The target is ribonuclease H from the Rhizobium/Agrobacterium group.

Target sequence: MNQLAHPAISGPFHIYVDGSYDPALKRGGWAFAVVDGDAIIETRSGRCDVTSNNTIELLAALQASEWAVAEAAAQQVIIWTDSRHVFEGCDRWRHIWKNNGWRRYSPNPRSRNRALVDAPLWKRLSDCLETHQSLRVEWCKGHDGNAGNERADALANAARDAGA

Starting minibinder: MEELFKEIKKLSKKKEITKKDYQKLVKLAKKAGFPEEDIFYILIEMLVDEMGVDNFDEAMERLEKFR

A model of the two together, with the target as the first chain:
Amino acid sequence: MNQLAHPAISGPFHIYVDGSYDPALKRGGWAFAVVDGDAIIETRSGRCDVTSNNTIELLAALQASEWAVAEAAAQQVIIWTDSRHVFEGCDRWRHIWKNNGWRRYSPNPRSRNRALVDAPLWKRLSDCLETHQSLRVEWCKGHDGNAGNERADALANAARDAGA
Amino acid sequence: MEELFKEIKKLSKKKEITKKDYQKLVKLAKKAGFPEEDIFYILIEMLVDEMGVDNFDEAMERLEKFR
Repeated sequence: MNQLAHPAISGPFHIYVDGSYDPALKRGGWAFAVVDGDAIIETRSGRCDVTSNNTIELLAALQASEWAVAEAAAQQVIIWTDSRHVFEGCDRWRHIWKNNGWRRYSPNPRSRNRALVDAPLWKRLSDCLETHQSLRVEWCKGHDGNAGNERADALANAARDAGA
Repeated sequence: MEELFKEIKKLSKKKEITKKDYQKLVKLAKKAGFPEEDIFYILIEMLVDEMGVDNFDEAMERLEKFR
């Protein structure tokens, strides 16, 4: 019988995520690569019609987080993103947004248009981070020579271009 | 709270935010009751709202040196 407990969580998987955006086609590719020690043990990628780079970067982190919840509940997991937007959102802003009903703060409290861009994606990502208590998102510099980072970059670009 | 919003609106129209400007924003945010650990992020969000939806990186560039 395998028991999952926080004091006995296995050593970390490192998941490198990346998004790649083509503004002319309004199309992106997302990818992640799961690294255990020296080995890439899982990769995933996909194409998505999106209207900004921030959305495809967020989608990449979301896909990795959902994988971690589903497949790596017994592992410490560190997701590495080169997106400041994703990192800062995961680090602190998601708590602020959640406490504000998943809406932005408004200079005009009577305004009805305070929708948070990509709120459904942020909600899903936040839920993953709350569900898997040993999962976190960290920032890394892109193109740092790390094999996982380079694999995620290549997969995201290929996914963006697939079927073009 | 109203004073914080007024100052954010004024500063959103500038290309630079000085240390003095930032310190004033922090004092106004504390007066409005925001927890100190949240203030930086709340100021970023308010600045983004005034500058436009896709200006997160620009807002960060203006304020991160004061974090």

Every structure and outcome described here is a computational prediction, and none has been measured.

## Position 44

In the binder's third helix, I44 rests against the target's W93. What does I44Y do to the baseline, the best design so far and at this point the starting one?

Computed binding goes down, and the variant cannot be placed reliably on the target. With no trustworthy structure, we can only suspect that tyrosine is too bulky here. I44 stays.

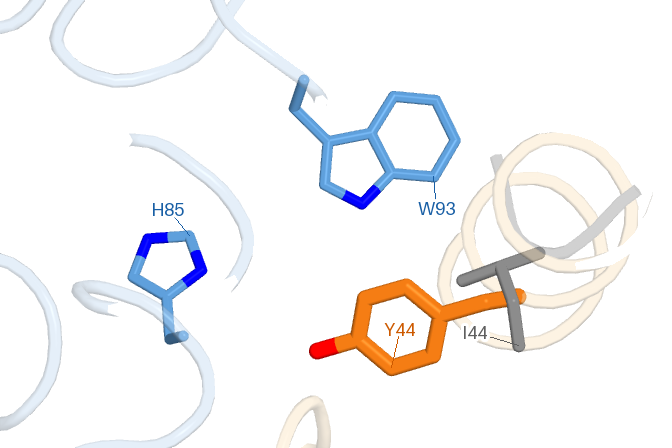
Close-up of I44Y with target H85 and W93, showing the old side chain in gray, the new one in orange and target residues in blue. The close-ups each come from a single predicted structure, whose polar contacts are dashed; only those that persist from model to model count as bonds in the text.

## Position 37

Binder E37, in the same helix, only grazes target R92. Does removing its charge with E37Q matter?

Predicted binding is essentially unchanged. Q37 is just as marginal a neighbor of R92, which suggests that the charge contributes little. The baseline keeps E37.

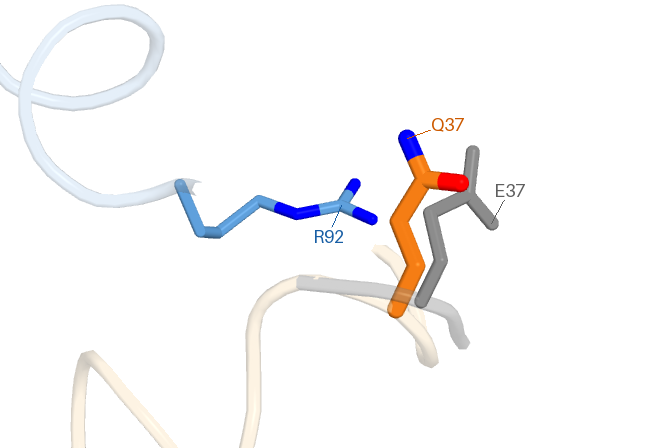
Close-up of E37Q with target R92.

## Positions 5 and 60

F5, in the binder's first helix, lies against target S106 and P107, while M60, in the fourth, touches target E88. How does F5A+M60Y fare?

It brings a predicted gain and becomes the baseline. A5 has no lasting contact, but Y60 packs against target R84 and E88 and hydrogen bonds to E88. The binder also shifts: its Y41 moves from target R92 toward W97, and its E45 forms a salt bridge with target R104. Tyrosine's ring and hydroxyl plausibly suit their site, though the credit cannot be divided between the replacements.

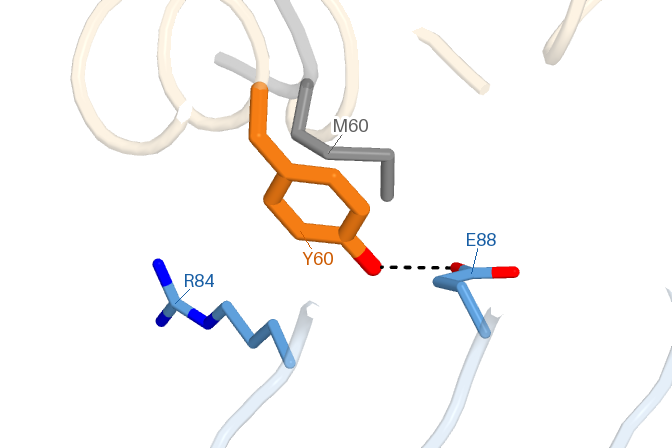
Close-up of M60Y with target R84 and E88.

## Position 56

F56, in the binder's fourth helix, sits against target H85 and W93. What happens when F56Y adds a hydroxyl?

Computed binding drops sharply. Y56 keeps both neighbors and even hydrogen bonds to W93, but the binder moves, breaking the contacts of its Y41 with target W97 and the bond from its D49 to target S106. Accommodating the hydroxyl may cost more than the new bond repays, and F56 is retained.

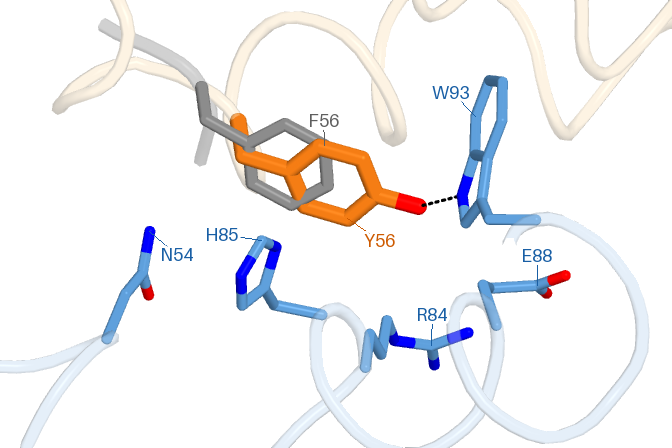
Close-up of F56Y with target N54, R84, H85, E88 and W93.

## Position 40

The binder's F40, in the third helix, also leans on target W93. What follows from F40H, which supplies a smaller, more polar ring?

The variant scores below the baseline in the prediction. H40 has no persistent target contact, and in the shifted complex binder Y41 leaves target I96 and W97. In this arrangement, the phenyl ring seems to help hold the helix against W93. F40 remains.

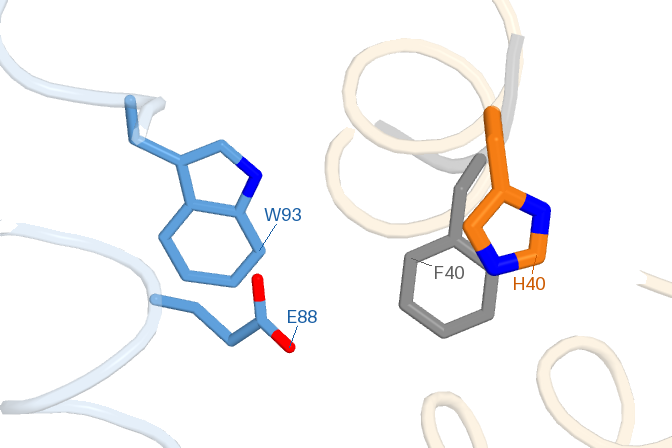
Close-up of F40H with target E88 and W93.

## Position 49

Further along that helix, binder D49 forms a salt bridge with target R104 and hydrogen bonds to S106 and S111. How does D49S compare?

The result is a predicted loss. S49 merely brushes R104, and binder E45 loses its own salt bridge to that arginine. Serine is probably too short, as well as uncharged, to maintain this polar network, so D49 is kept.

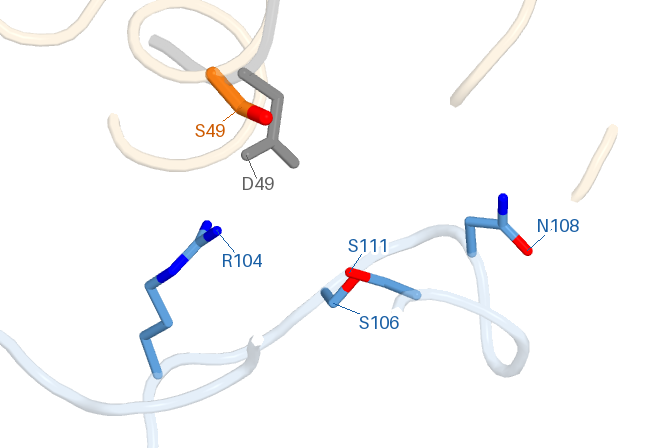
Close-up of D49S with target R104, S106, N108 and S111.

## Positions 48 and 56

V48, in the binder's third helix, has no regular target partner, whereas F56 packs against target H85 and W93. What about V48I+F56Y?

The pair is predicted to destabilize the complex severely, and no dependable binding arrangement emerges. F56Y already did badly alone, so we learn little about V48I except that it offers no rescue. Neither is kept.

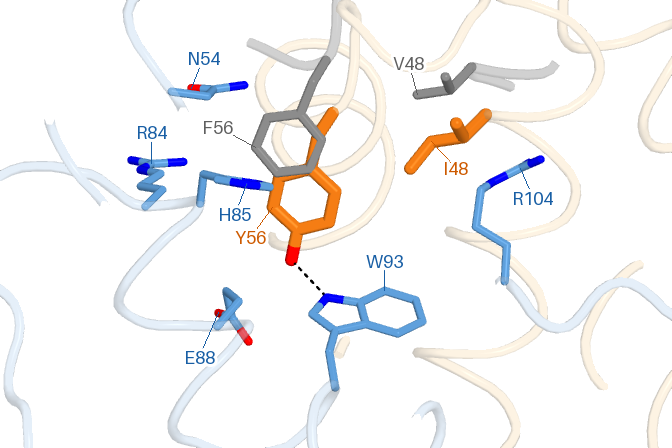
Close-up of V48I+F56Y with target N54, R84, H85, E88, W93 and R104.

## Position 53

V53 lies in the loop before the binder's fourth helix and makes no consistent target contact. What does the large ring of V53W do?

Computed binding falls. W53 only skims target H85 and R104, while the binder shifts and its Y41 loses hold of target I96 and W97. The extra bulk apparently disturbs the fit without finding a pocket. The baseline stands.

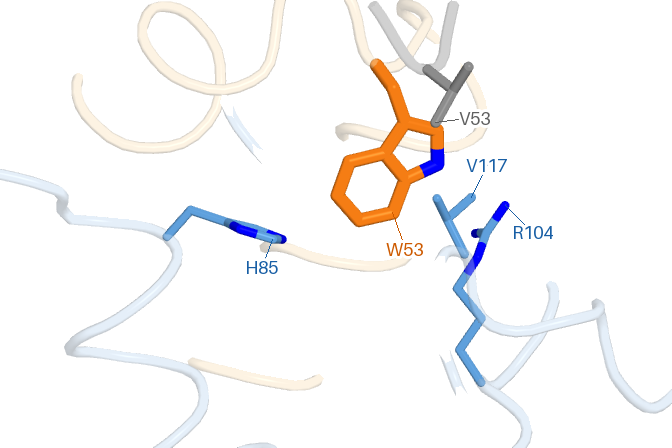
Close-up of V53W with target H85, R104 and V117.

## Position 45

E45, in the binder's third helix, has a salt bridge with target R104. What comes of exchanging its charge for a nonpolar chain in E45M?

Computed binding rises steeply, and this variant is the new baseline. M45 packs among target W93, I96, W97 and Y105, a largely hydrophobic group that likely suits flexible methionine much better than a carboxylate. The binder also resettles, bringing its A5, I8 and K9 onto target P107, while its Y41 leaves target W97.

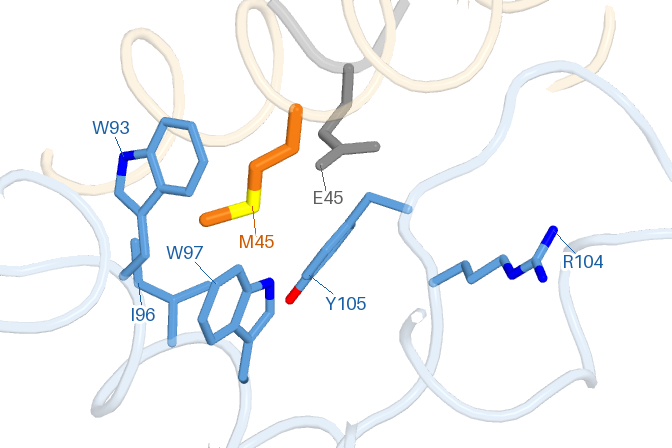
Close-up of E45M with target W93, I96, W97, R104 and Y105.

## Positions 42 and 56

Binder I42, in the third helix, touches target I96 and Y105, and F56 now meets target R84, H85 and W93. Where does I42F+F56L lead?

It leads to a large predicted loss. F42 reaches Y105 and P107 but gives up I96, L56 retains only H85, and the binder's first helix loses its A5, I8 and K9 contacts with P107. Either change of shape could be responsible, and both are dropped.

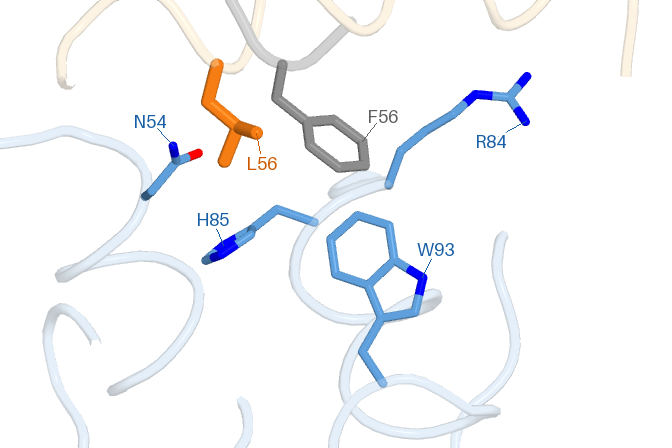
Close-up of F56L with target N54, R84, H85 and W93.

## Position 5

The small A5 of the binder's first helix now lies against target P107. What is the effect of enlarging it with A5I?

The model scores this variant far below the baseline. I5 makes no stable contact, binder I8 and K9 come away from P107, and binder M45 loses target Y105. A branched side chain probably prevents the close approach that alanine allows. A5 is carried forward.

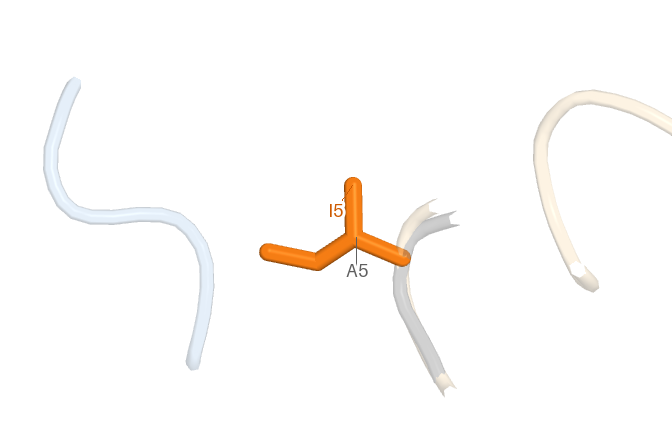
Close-up of A5I with the old binder overlaid on the new pose and no target residue near enough to draw.

## Position 42

Binder I42 spans target I96 and Y105. How much difference does I42V make by removing a single methyl group?

Computed binding goes down a great deal. V42 still touches Y105 but no longer reaches I96. Phenylalanine also lost I96, suggesting that isoleucine's particular shape matters more than hydrophobicity alone. I42 stays.

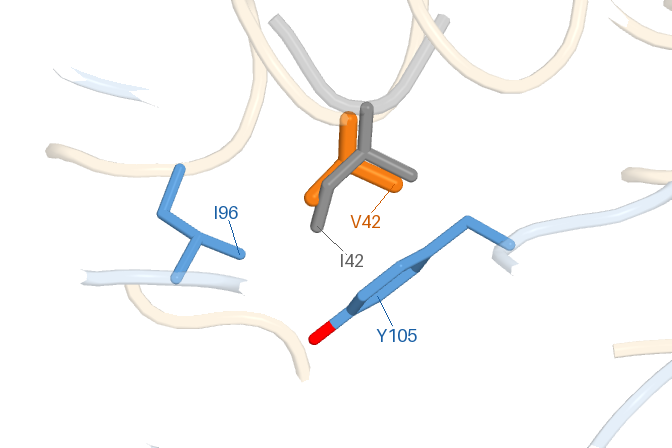
Close-up of I42V with target I96 and Y105.

## Position 2

Near the start of the binder's first helix, E2 makes a salt bridge with target R112. What does the neutral replacement E2N do?

It is predicted to destabilize the complex strongly. N2 finds no steady partner, and binder A5, I8 and K9 all leave target P107. New salt bridges elsewhere, from binder D49 to target R104 and binder E64 to target R84, do not compensate. E2 may tether the first helix, and it is retained.

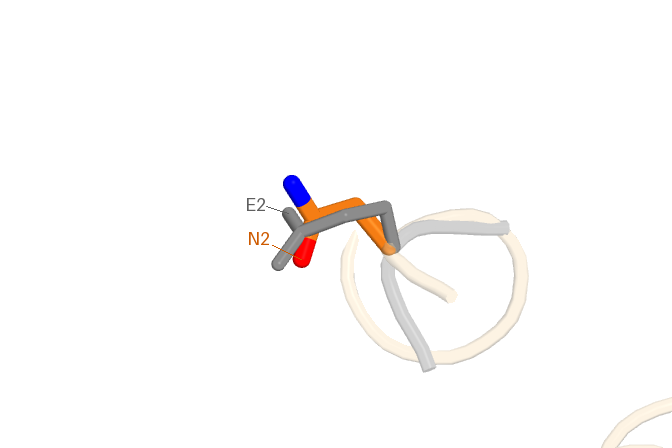
Close-up of E2N with the old binder overlaid on the new pose and no target residue close enough to show.

## Methionine 45

Binder M45 contacts target W93, I96, W97 and Y105. How does M45V, also nonpolar but shorter and branched, compare?

The predicted loss is large. V45 keeps the aromatic neighbors but misses I96, and binder M46 and D49 lose their packing against target P107. Since both glutamate and valine do worse than methionine, the site appears to need length and nonpolar character together. M45 remains.

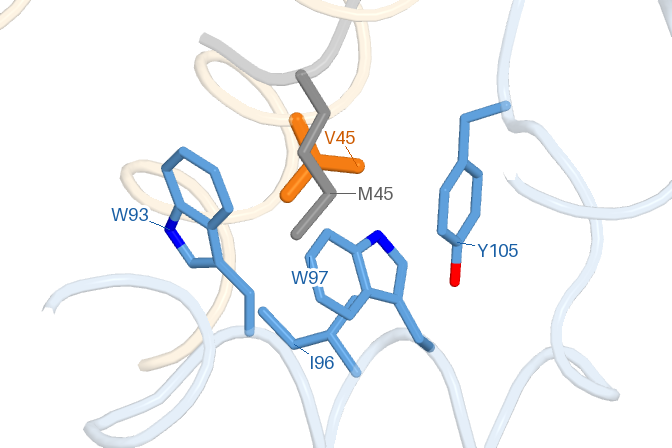
Close-up of M45V with target W93, I96, W97 and Y105.

## Positions 50 and 60

E50, in the binder's third helix, touches target P107. Binder Y60 packs against target R84 and E88 and hydrogen bonds to the latter. What do we get from E50F+Y60F?

Computed binding ends up far below the baseline's, so neither replacement is adopted. Both new rings keep the packing partners of the old residues, but F60 cannot make the hydrogen bond, and binder I8 and K9 lose P107. The missing hydroxyl is a plausible cause, as is crowding by F50, and this variant cannot separate them.

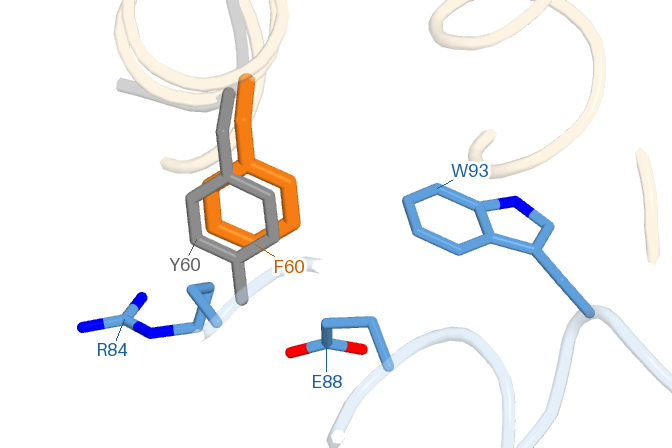
Close-up of Y60F with target R84, E88 and W93.

## Position 41

Y41, in the binder's third helix, lies across target R92, W93 and I96 and hydrogen bonds to R92. What happens when Y41A cuts it back to a methyl group?

Computed binding declines. A41 hardly reaches any of those residues, so the lost ring surface and hydrogen bond are the likely explanation. The baseline keeps Y41.

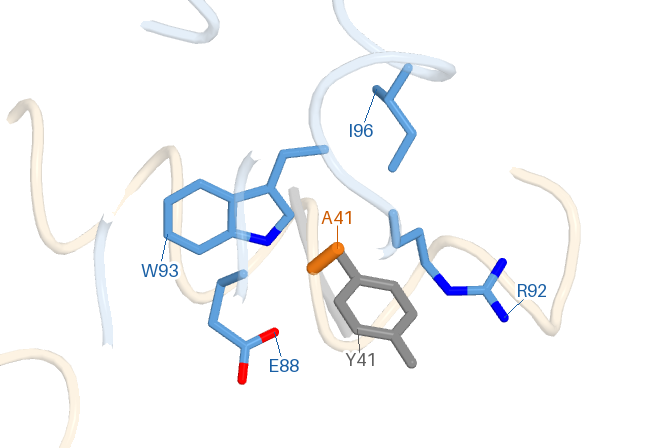
Close-up of Y41A with target E88, R92, W93 and I96.

## Phenylalanine 40

In the present baseline, which carries M45, binder F40 has no sustained contact with the target. How does F40H fare in this setting?

This time there is a predicted gain, and the variant becomes the baseline. H40 has no sustained contact either, so the interface does not explain the improvement. The earlier loss came when F40 touched target W93, and that contact is no longer there to lose. A replacement's effect can depend on the design around it.

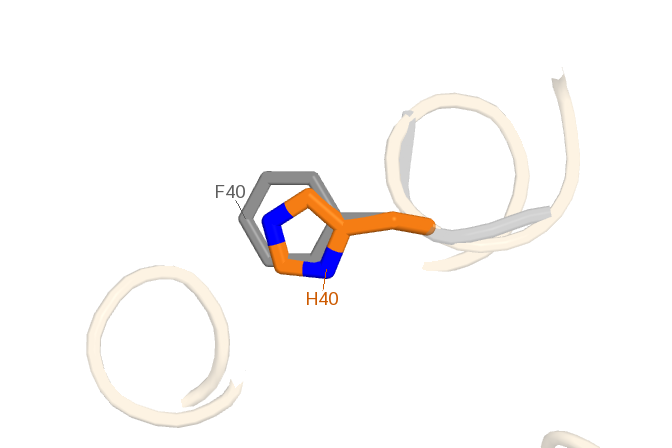
Close-up of F40H, with no target residue near enough to be drawn.

## Position 60

Binder Y60 still packs against target R84 and E88, with its hydroxyl bonded to E88. What does the smaller polar side chain of Y60N do?

Computed binding falls heavily. N60 makes only glancing contact with E88. Asparagine can donate hydrogen bonds, but it probably lacks the reach and packing surface needed here. Y60 is kept.

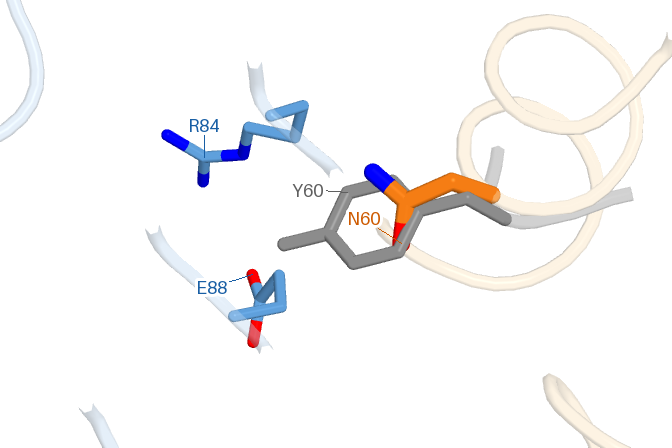
Close-up of Y60N with target R84 and E88.

## What the predictions favor

The best design overall carries F5A+F40H+E45M+M60Y. Its predicted binding is far above the starting design's, and its interface is modelled with confidence.

Final minibinder: MEELAKEIKKLSKKKEITKKDYQKLVKLAKKAGFPEEDIHYILIMMLVDEMGVDNFDEAYERLEKFR

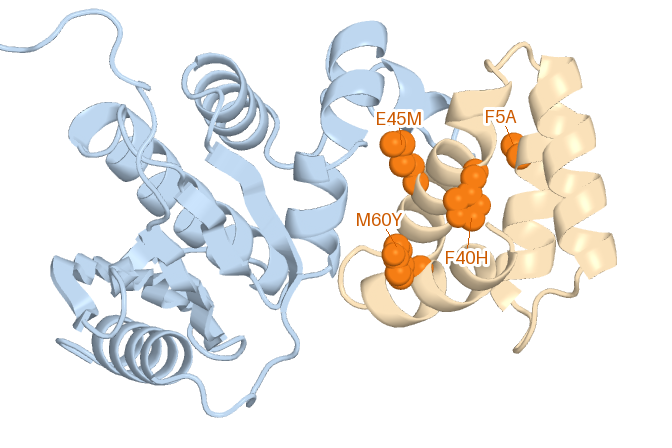
The whole final complex, with the target in pale blue, the binder in pale orange and side chains that differ from the start as orange spheres.

At the center, the predictions favor closely fitted hydrophobic side chains against the target's W93, I96, W97 and Y105. The binder's third helix supplies them: a long, flexible methionine at 45, isoleucine at 42 and 44, and tyrosine at 41. Shortening 41, 42 or 45 weakens predicted binding, as does placing tyrosine at 44.

Along the target loop containing S106 and P107, they favor a small residue at binder position 5, which seems to let I8 and K9 approach the proline. Acidic residues serve at the edges, with binder E2 pairing with target R112 and binder D49 hydrogen bonding to target S106. Against the target's R84, H85 and E88, the preferred binder residues are aromatic: phenylalanine at 56 and tyrosine at 60, whose hydroxyl reaches E88. Histidine is favored at binder position 40 only in the later design, where that position is out of contact.

The predictions argue against a charge at binder position 45, a hydroxyl on the ring at 56, and added bulk at 5 or 53. They also caution against judging a design by an extra hydrogen bond or salt bridge, since several variants gain one while losing packing, and their computed binding goes down.